Student: The target is pyridoxamine 5'-phosphate oxidase from Streptomyces, possibly just one domain of it.

Target sequence: MRPERFQDWLIDTVKNTPGVSRVQSCAEAGEAKVPFGVVLTRGDREERWQITHQLADGEKHEHQEQPVSDTPFSAPAPGPDDAADVWLAGAIGAAECPEIARVERWATRPEGSSQTGLTVFHHNNSRNFVRPL

Starting nanobody, numbered sequentially along its chain: QVQLQESGGGLVQAGGSLRLSCAASGSISFIVPMGWYRQAPGKEREFVATITSSGTTYYADSVKGRFTISRDNAKNTVYLQMNSLKPEDTAVYYCAVYQVSPTVPGEYDDYWGQGTQVTVSS

Backbone model:
């Protein structure tokens, strides 16, 4: 999914996840340096996520997107006390998007991570990075 | 370098209309979204509207239904049609352009115009 389409899909997915009171794009929230991203409120938490994107090998920005559908990444719906990255990965997996092959939480990397972001792998070999702001 | 040229600002009476333009020139790679922000005296810069290269639009709640964003990809130009203007719309309006970074994969470079003054008299 190209980042604008992934952003819109993610906003709709988050809206349909229990416990969310507000979600908007980063642009709508006034994040002037971030062209793509989401800002959501769940319980008393506000969480801000930047979206960046890596094309598939041989894909060009000016070409039409070539989506691939296959077995979706699946996960149980998230709980209200889940950490931000666990919650978002759960919301994505509960939606069972056929264009999403897997989600990696950076916190699960063997070397560890100082950031609690996600890599969203698409079946067309492109990926979106979802980084906390 | 990308240069932005804004035009179409000025003084207008409440209920009037203005059309802003912003043309991008220079070393252009691929422009993803284009948009408008505004800053009133003593306030933070606020989002007005953006439009993606595919034509998807986003608006601030305060301007929705009154303002219309559009773009001409062949001219690398974004427009803001402002109708039913209110004194609260008085601000400097900044064009913003985001293009794919040629040096950092998955990153965007942002460019900003110098601003154009819009003044809405009561």
């Amino acid at each position: 999914m190209r980042p604008e389409r992934f952003q819109d899909w993610l906003i709709d997915t988050v809206k349909n996840t229990p416990g969310v009171s507000r979600v908007q794009s980063c642009a709508e929230a006034g994040e002037a340096k971030v062209p793509f991203g989401v800002v959501l409120t769940r319980g008393d938490r506000e969480e801000r996520w930047q979206i960046t994107h890596q094309l598939a090998d041989g894909e060009k920005h000016e070409h039409q997107e070539q989506p691939v559908s296959d077995t979706p990444f699946s996960a149980p719906a998230p709980g209200p006390d889940d950490a931000a990255d666990v919650w978002l990965a759960g919301a994505i997996g509960a939606a069972e998007c056929p264009e999403i092959a897997r989600v990696e939480r950076w916190a699960t990397r063997p070397e560890g991570s100082s950031q609690t972001g996600l890599t969203v792998f698409h079946h067309n070999n492109s990926r979106n990075f979802v980084r906390p702001l | 370098q990308v240069q932005l040229q804004e035009s179409g600002g000025g003084l207008v009476q409440a209920g009037g209309s203005l059309r802003l333009s912003c043309a991008a020139s220079g070393s252009i790679s691929f422009i993803v979204p284009m948009g408008w922000y505004r800053q009133a005296p003593g306030k933070e810069r606020e989002f007005v509207a953006t439009i993606t290269s595919s034509g998807t639009t986003y608006y601030a709640d305060s301007v929705k239904g009154r303002f219309t964003i559009s773009r001409d990809n062949a001219k690398n130009t974004v427009y803001l049609q402002m109708n039913s203007l209110k004194p609260e719309d008085t601000a400097v309006y900044y064009c913003a352009v985001y293009q794919v970074s040629p040096t950092v994969p998955g990153e965007y470079d942002d460019y900003w115009g110098q601003g154009t003054q819009v003044t809405v008299s009561s």

Where is the site?

Tutor: It spans helical residues including E4, D8, A27 and E28, a loop containing A32, K33, P35 and F36, a strand around T52, and loop residues H61 and E62. All structures and binding effects here come from computation, not measurement.

Student: Each variant is compared with the template, our best design so far. The binder's F30, in CDR1, lies against target H61 and E62. What does F30P do?

Tutor: It is predicted to bind worse, and no reliable pose emerges. Proline may lose the ring's contacts or constrain the loop.

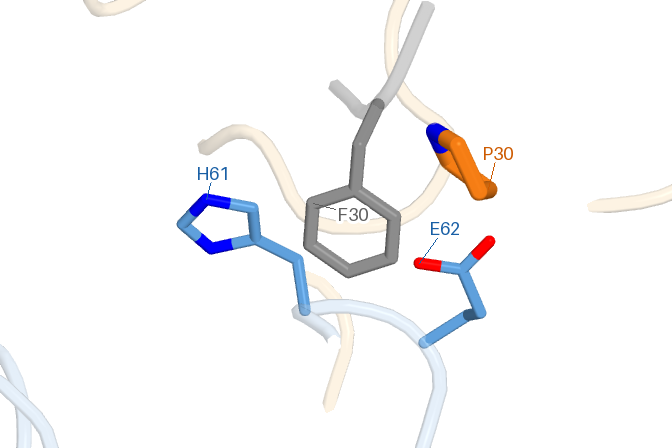
F30P overlaid on the template's pose near target H61 and E62, with the old side chain gray, the new orange and the target blue. In every panel, a dashed line is a polar contact in that particular model; the description keeps to bonds found in a majority of the models.

Student: In CDR2, Y58 packs and hydrogen-bonds with target D8. What about Y58H?

Tutor: Predicted affinity is higher, so this becomes the template. Histidine keeps the hydrogen bond without the packing, suggesting that the polar contact matters more, though the gain itself is unexplained.

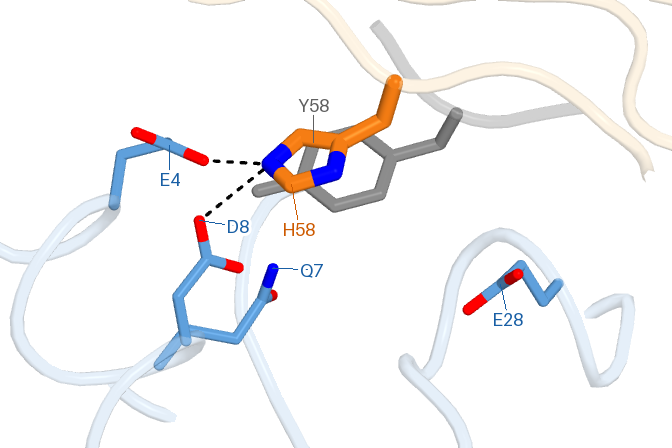
Y58H with target E4, Q7, D8 and E28.

Student: And T56S with Y108D? T56 has no consistent contact, while Y108, in CDR3, rests on target P35, F36 and T52.

Tutor: That is a large predicted loss, with no dependable pose. A small, charged aspartate probably suits this mostly nonpolar patch poorly, although T56S could contribute.

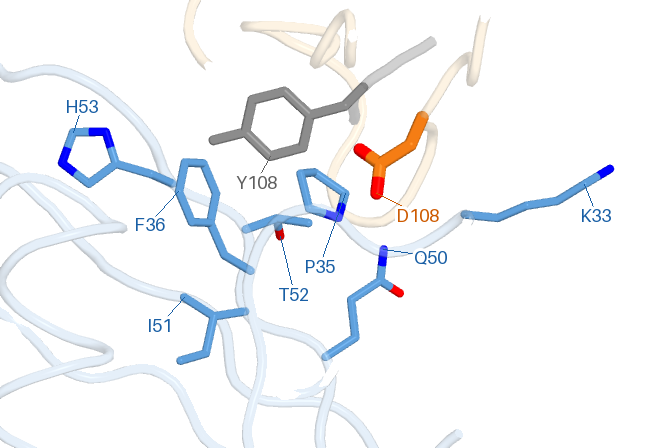
Y108D overlaid on the template's pose, near target P35, F36 and T52.

Student: D110, in CDR3, sits against target K33. How does D110S fare?

Tutor: It comes out ahead in the prediction and is kept. Serine only grazes K33, and the binder's Y98 shifts its packing from K33 to V34. Despite the neighboring lysine, a negative charge seems unnecessary here.

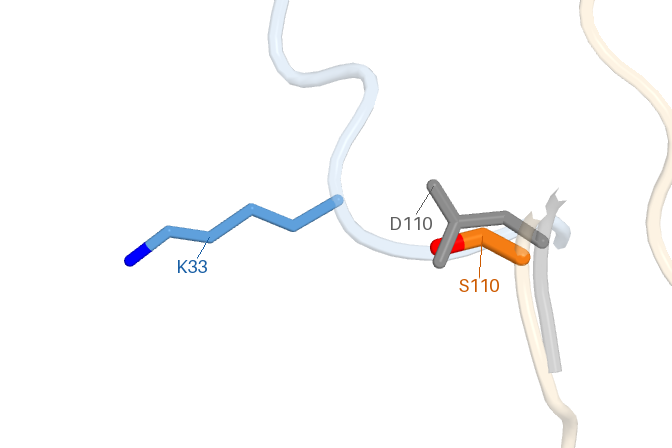
D110S beside target K33.

Student: What of T50I with Y108F? T50, in CDR2, brushes target A27, and Y108 covers P35, F36 and T52.

Tutor: Predicted binding is about the same, so the template stays. I50 still hardly reaches A27 and F108 keeps the same packing partners, though the binder's G106 loses its backbone hydrogen bond to target T52. The tyrosine hydroxyl looks dispensable.

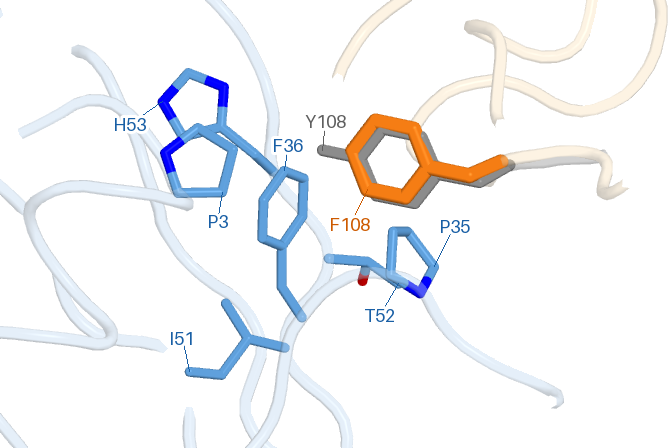
Y108F among target P35, F36 and T52.

Student: In CDR1, V32 touches target F36, and P33 touches P35 and F36. Suppose we take V32Y and P33I?

Tutor: The pair is predicted to bind far worse. Y32 reaches P3 and H61 as well as F36, and I33 keeps proline's partners. The added bulk may fit badly, but neither mutation can be blamed alone.

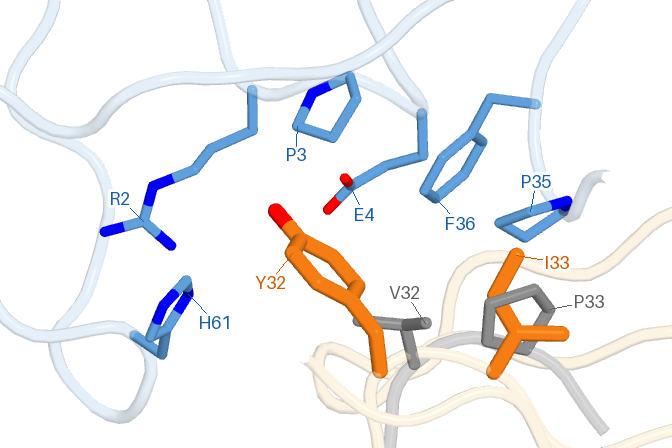
V32Y and P33I near target P3, P35, F36 and H61.

Student: How about F30R with Y108L, replacing the rings on target H61 and E62 and on P35, F36 and T52?

Tutor: Predicted affinity is much lower, and the pose is uncertain. Losing flat aromatic surfaces at both patches is a plausible cause.

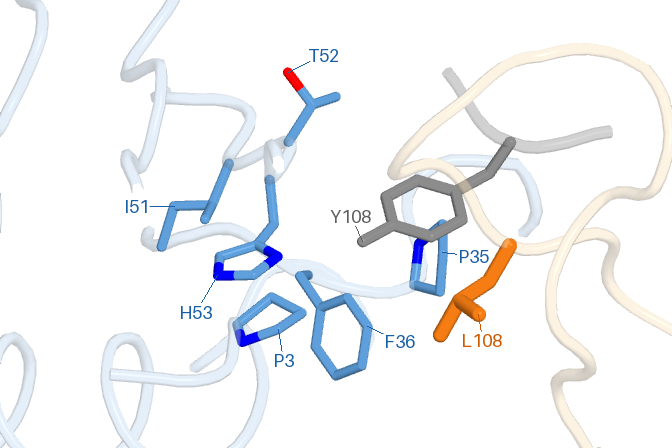
Y108L near target P35, F36 and T52.

Student: P33 lies on target P35 and F36, while E107, in CDR3, just skims R131. What do P33V and E107D give?

Tutor: A large predicted gain, and both are carried forward. V33 keeps the same partners, the binder's V32 now also packs on P35, and D107 only grazes target T52. Valine may let CDR1 settle more snugly, though the two effects cannot be separated.

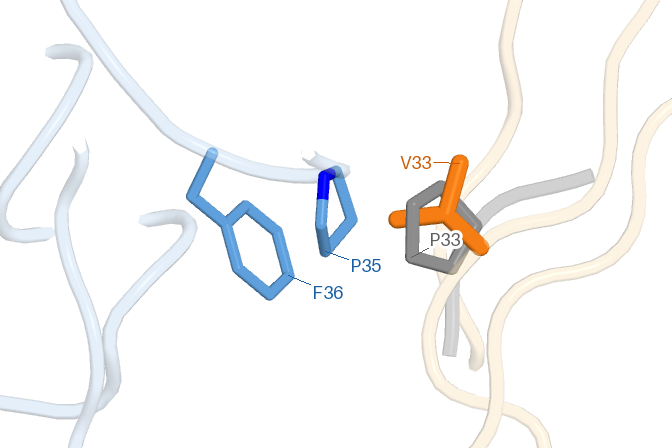
P33V against target P35 and F36.

Student: Now F30Y and V33F, where F30 meets target H61 and E62, and V33 meets P35 and F36?

Tutor: This variant comes out far behind in the prediction. Y30 retains only H61, and F33 trades F36 for A27, although the binder's T56 gains a hydrogen bond to E4. The ring at 33 may be too big to nestle against F36.

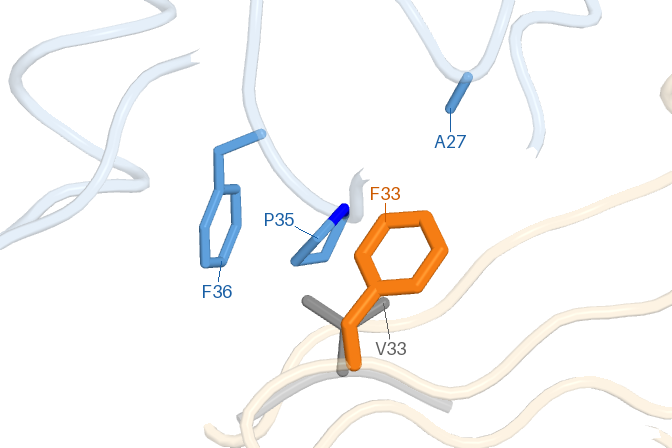
V33F with target A27, P35 and F36.

Student: In this template, H58 only brushes target Q7, D8 and E28, and S110 brushes K33. What about H58Y with S110R?

Tutor: Together they are predicted to strengthen binding, giving a new template. Y58 packs and hydrogen-bonds with D8 again, while R110 packs on A32 and hydrogen-bonds to its backbone. Since histidine was favored earlier, arginine may supply the gain, or the preference at 58 may depend on its surroundings.

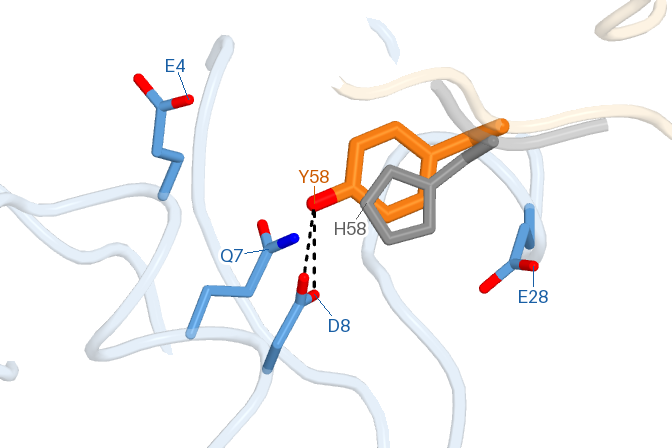
H58Y with target E4, Q7, D8 and E28.

Student: What does Y108H do alone, at target P35, F36 and T52?

Tutor: It is predicted to weaken binding greatly. Histidine holds on to P35 only, and is probably too small and polar to cover the patch.

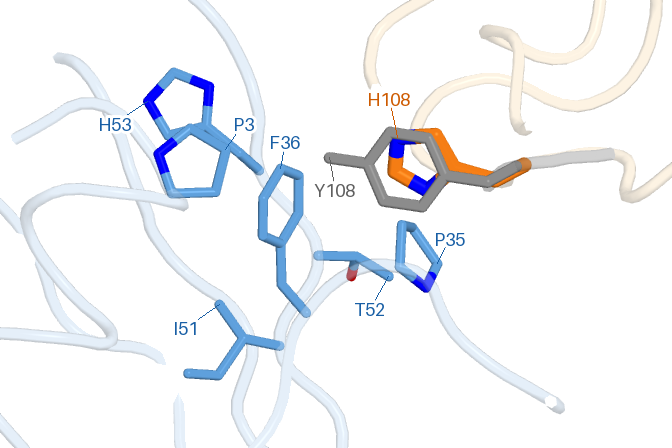
Y108H near target P35, F36 and T52.

Student: And Y108W, on those same residues?

Tutor: Predicted affinity is lower. Tryptophan keeps those partners, adds P3 and hydrogen-bonds to the backbone of I51, while the binder's T56 bonds to E4. These contacts don't explain the loss; perhaps the larger ring strains the fit.

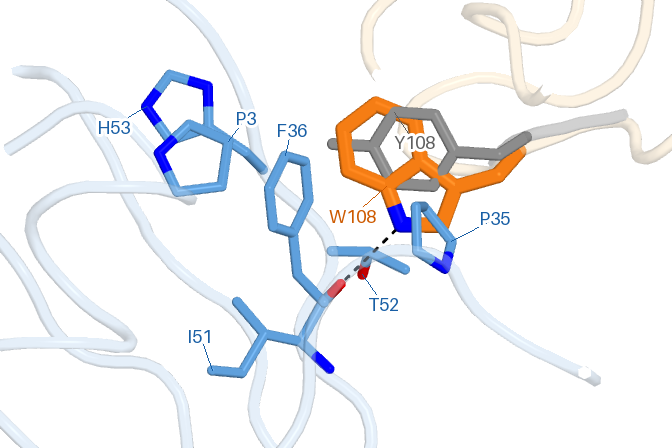
Y108W among target P3, P35, F36, I51 and T52.

Student: In CDR3, Y98 hydrogen-bonds to the target's A32 backbone and packs on A32, V34 and P35, while V100 touches H61. What happens with Y98R and V100H?

Tutor: The variant is predicted to bind much worse, and its placement is unreliable. Both mutations put more polar side chains where packing was, which may be the trouble.

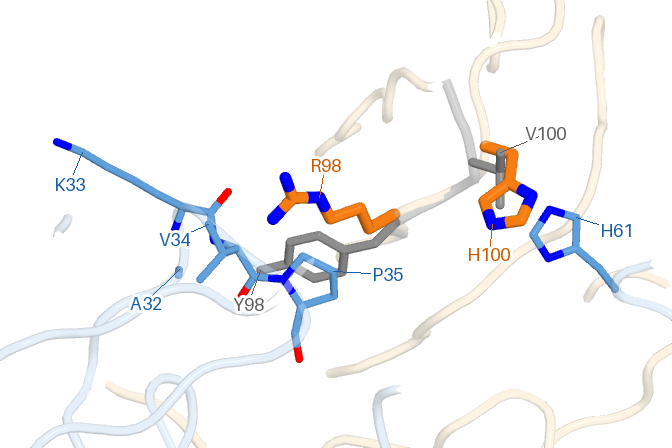
Y98R and V100H overlaid on the template's pose, near target A32, V34, P35 and H61.

Student: T50 hardly reaches target A27, and Y58 packs and hydrogen-bonds with D8. How do T50V and Y58K compare?

Tutor: They bring a predicted gain and join the template. V50 packs on A27, while K58 forms a salt bridge with D8 and lies against S25 and E28. Both look well matched, valine to alanine and lysine to an acidic patch, so either could be responsible.

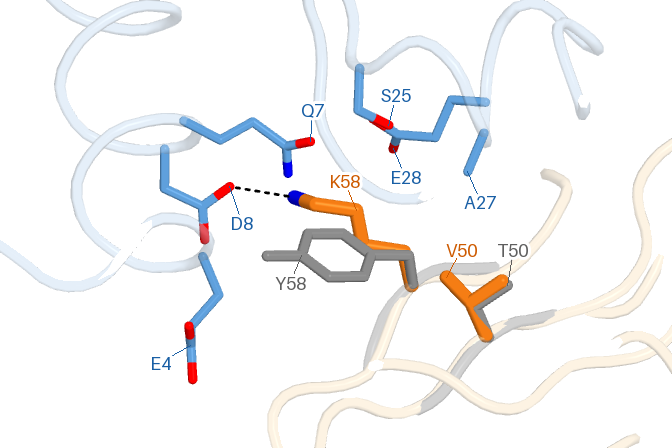
Y58K and T50V with target D8, S25, A27 and E28.

Student: What about F30Y with V33Y, again facing target H61 and E62, and P35 and F36?

Tutor: Predicted affinity falls sharply. Y30 keeps its partners and adds a hydrogen bond to the H61 backbone, but Y33 swaps F36 for A27. The binder's V50 and Y98 also lose packing on A27 and A32, respectively. Crowding at 33 is again plausible, though F30Y accompanies both aromatic replacements.

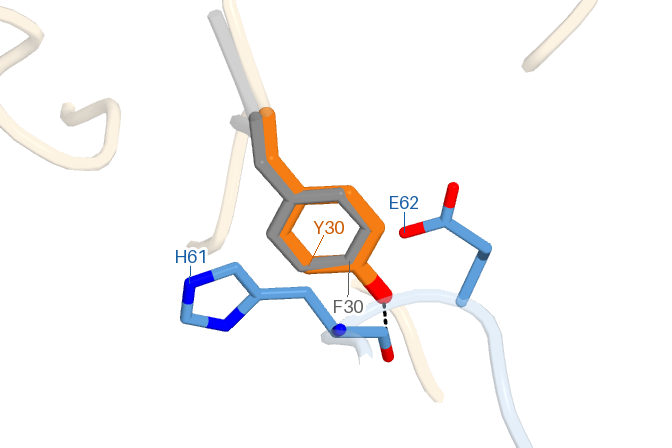
F30Y beside target H61 and E62.

Student: Which design is best overall?

Tutor: The one carrying P33V, T50V, Y58K, E107D and D110R. It is predicted to bind far better than the start, with a confidently modelled interface.

Its sequence: QVQLQESGGGLVQAGGSLRLSCAASGSISFIVVMGWYRQAPGKEREFVAVITSSGTTKYADSVKGRFTISRDNAKNTVYLQMNSLKPEDTAVYYCAVYQVSPTVPGDYDRYWGQGTQVTVSS

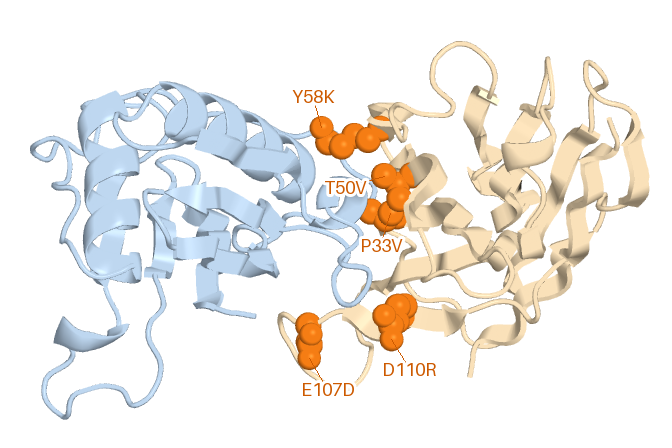
The final complex, with the target pale blue, the binder pale orange and side chains that differ from the start as orange spheres.

Student: So what does this target want from a binder?

Tutor: The predictions favor covering target P35 and F36 with compact valines at binder positions 32 and 33 and a tyrosine or phenylalanine at 108. They favor keeping Y98 on the A32 loop, and F30 and V100 against H61. Around this core, they suit valine at 50 for A27, a hydrogen-bond donor such as lysine at 58 for D8, and serine or arginine over aspartate at 110. They disfavor proline at 30 and histidine or tryptophan at 108. With less certainty, since these mutations come in pairs, they also argue against bulk at 32 and 33, and against giving up the rings at 98 and 108.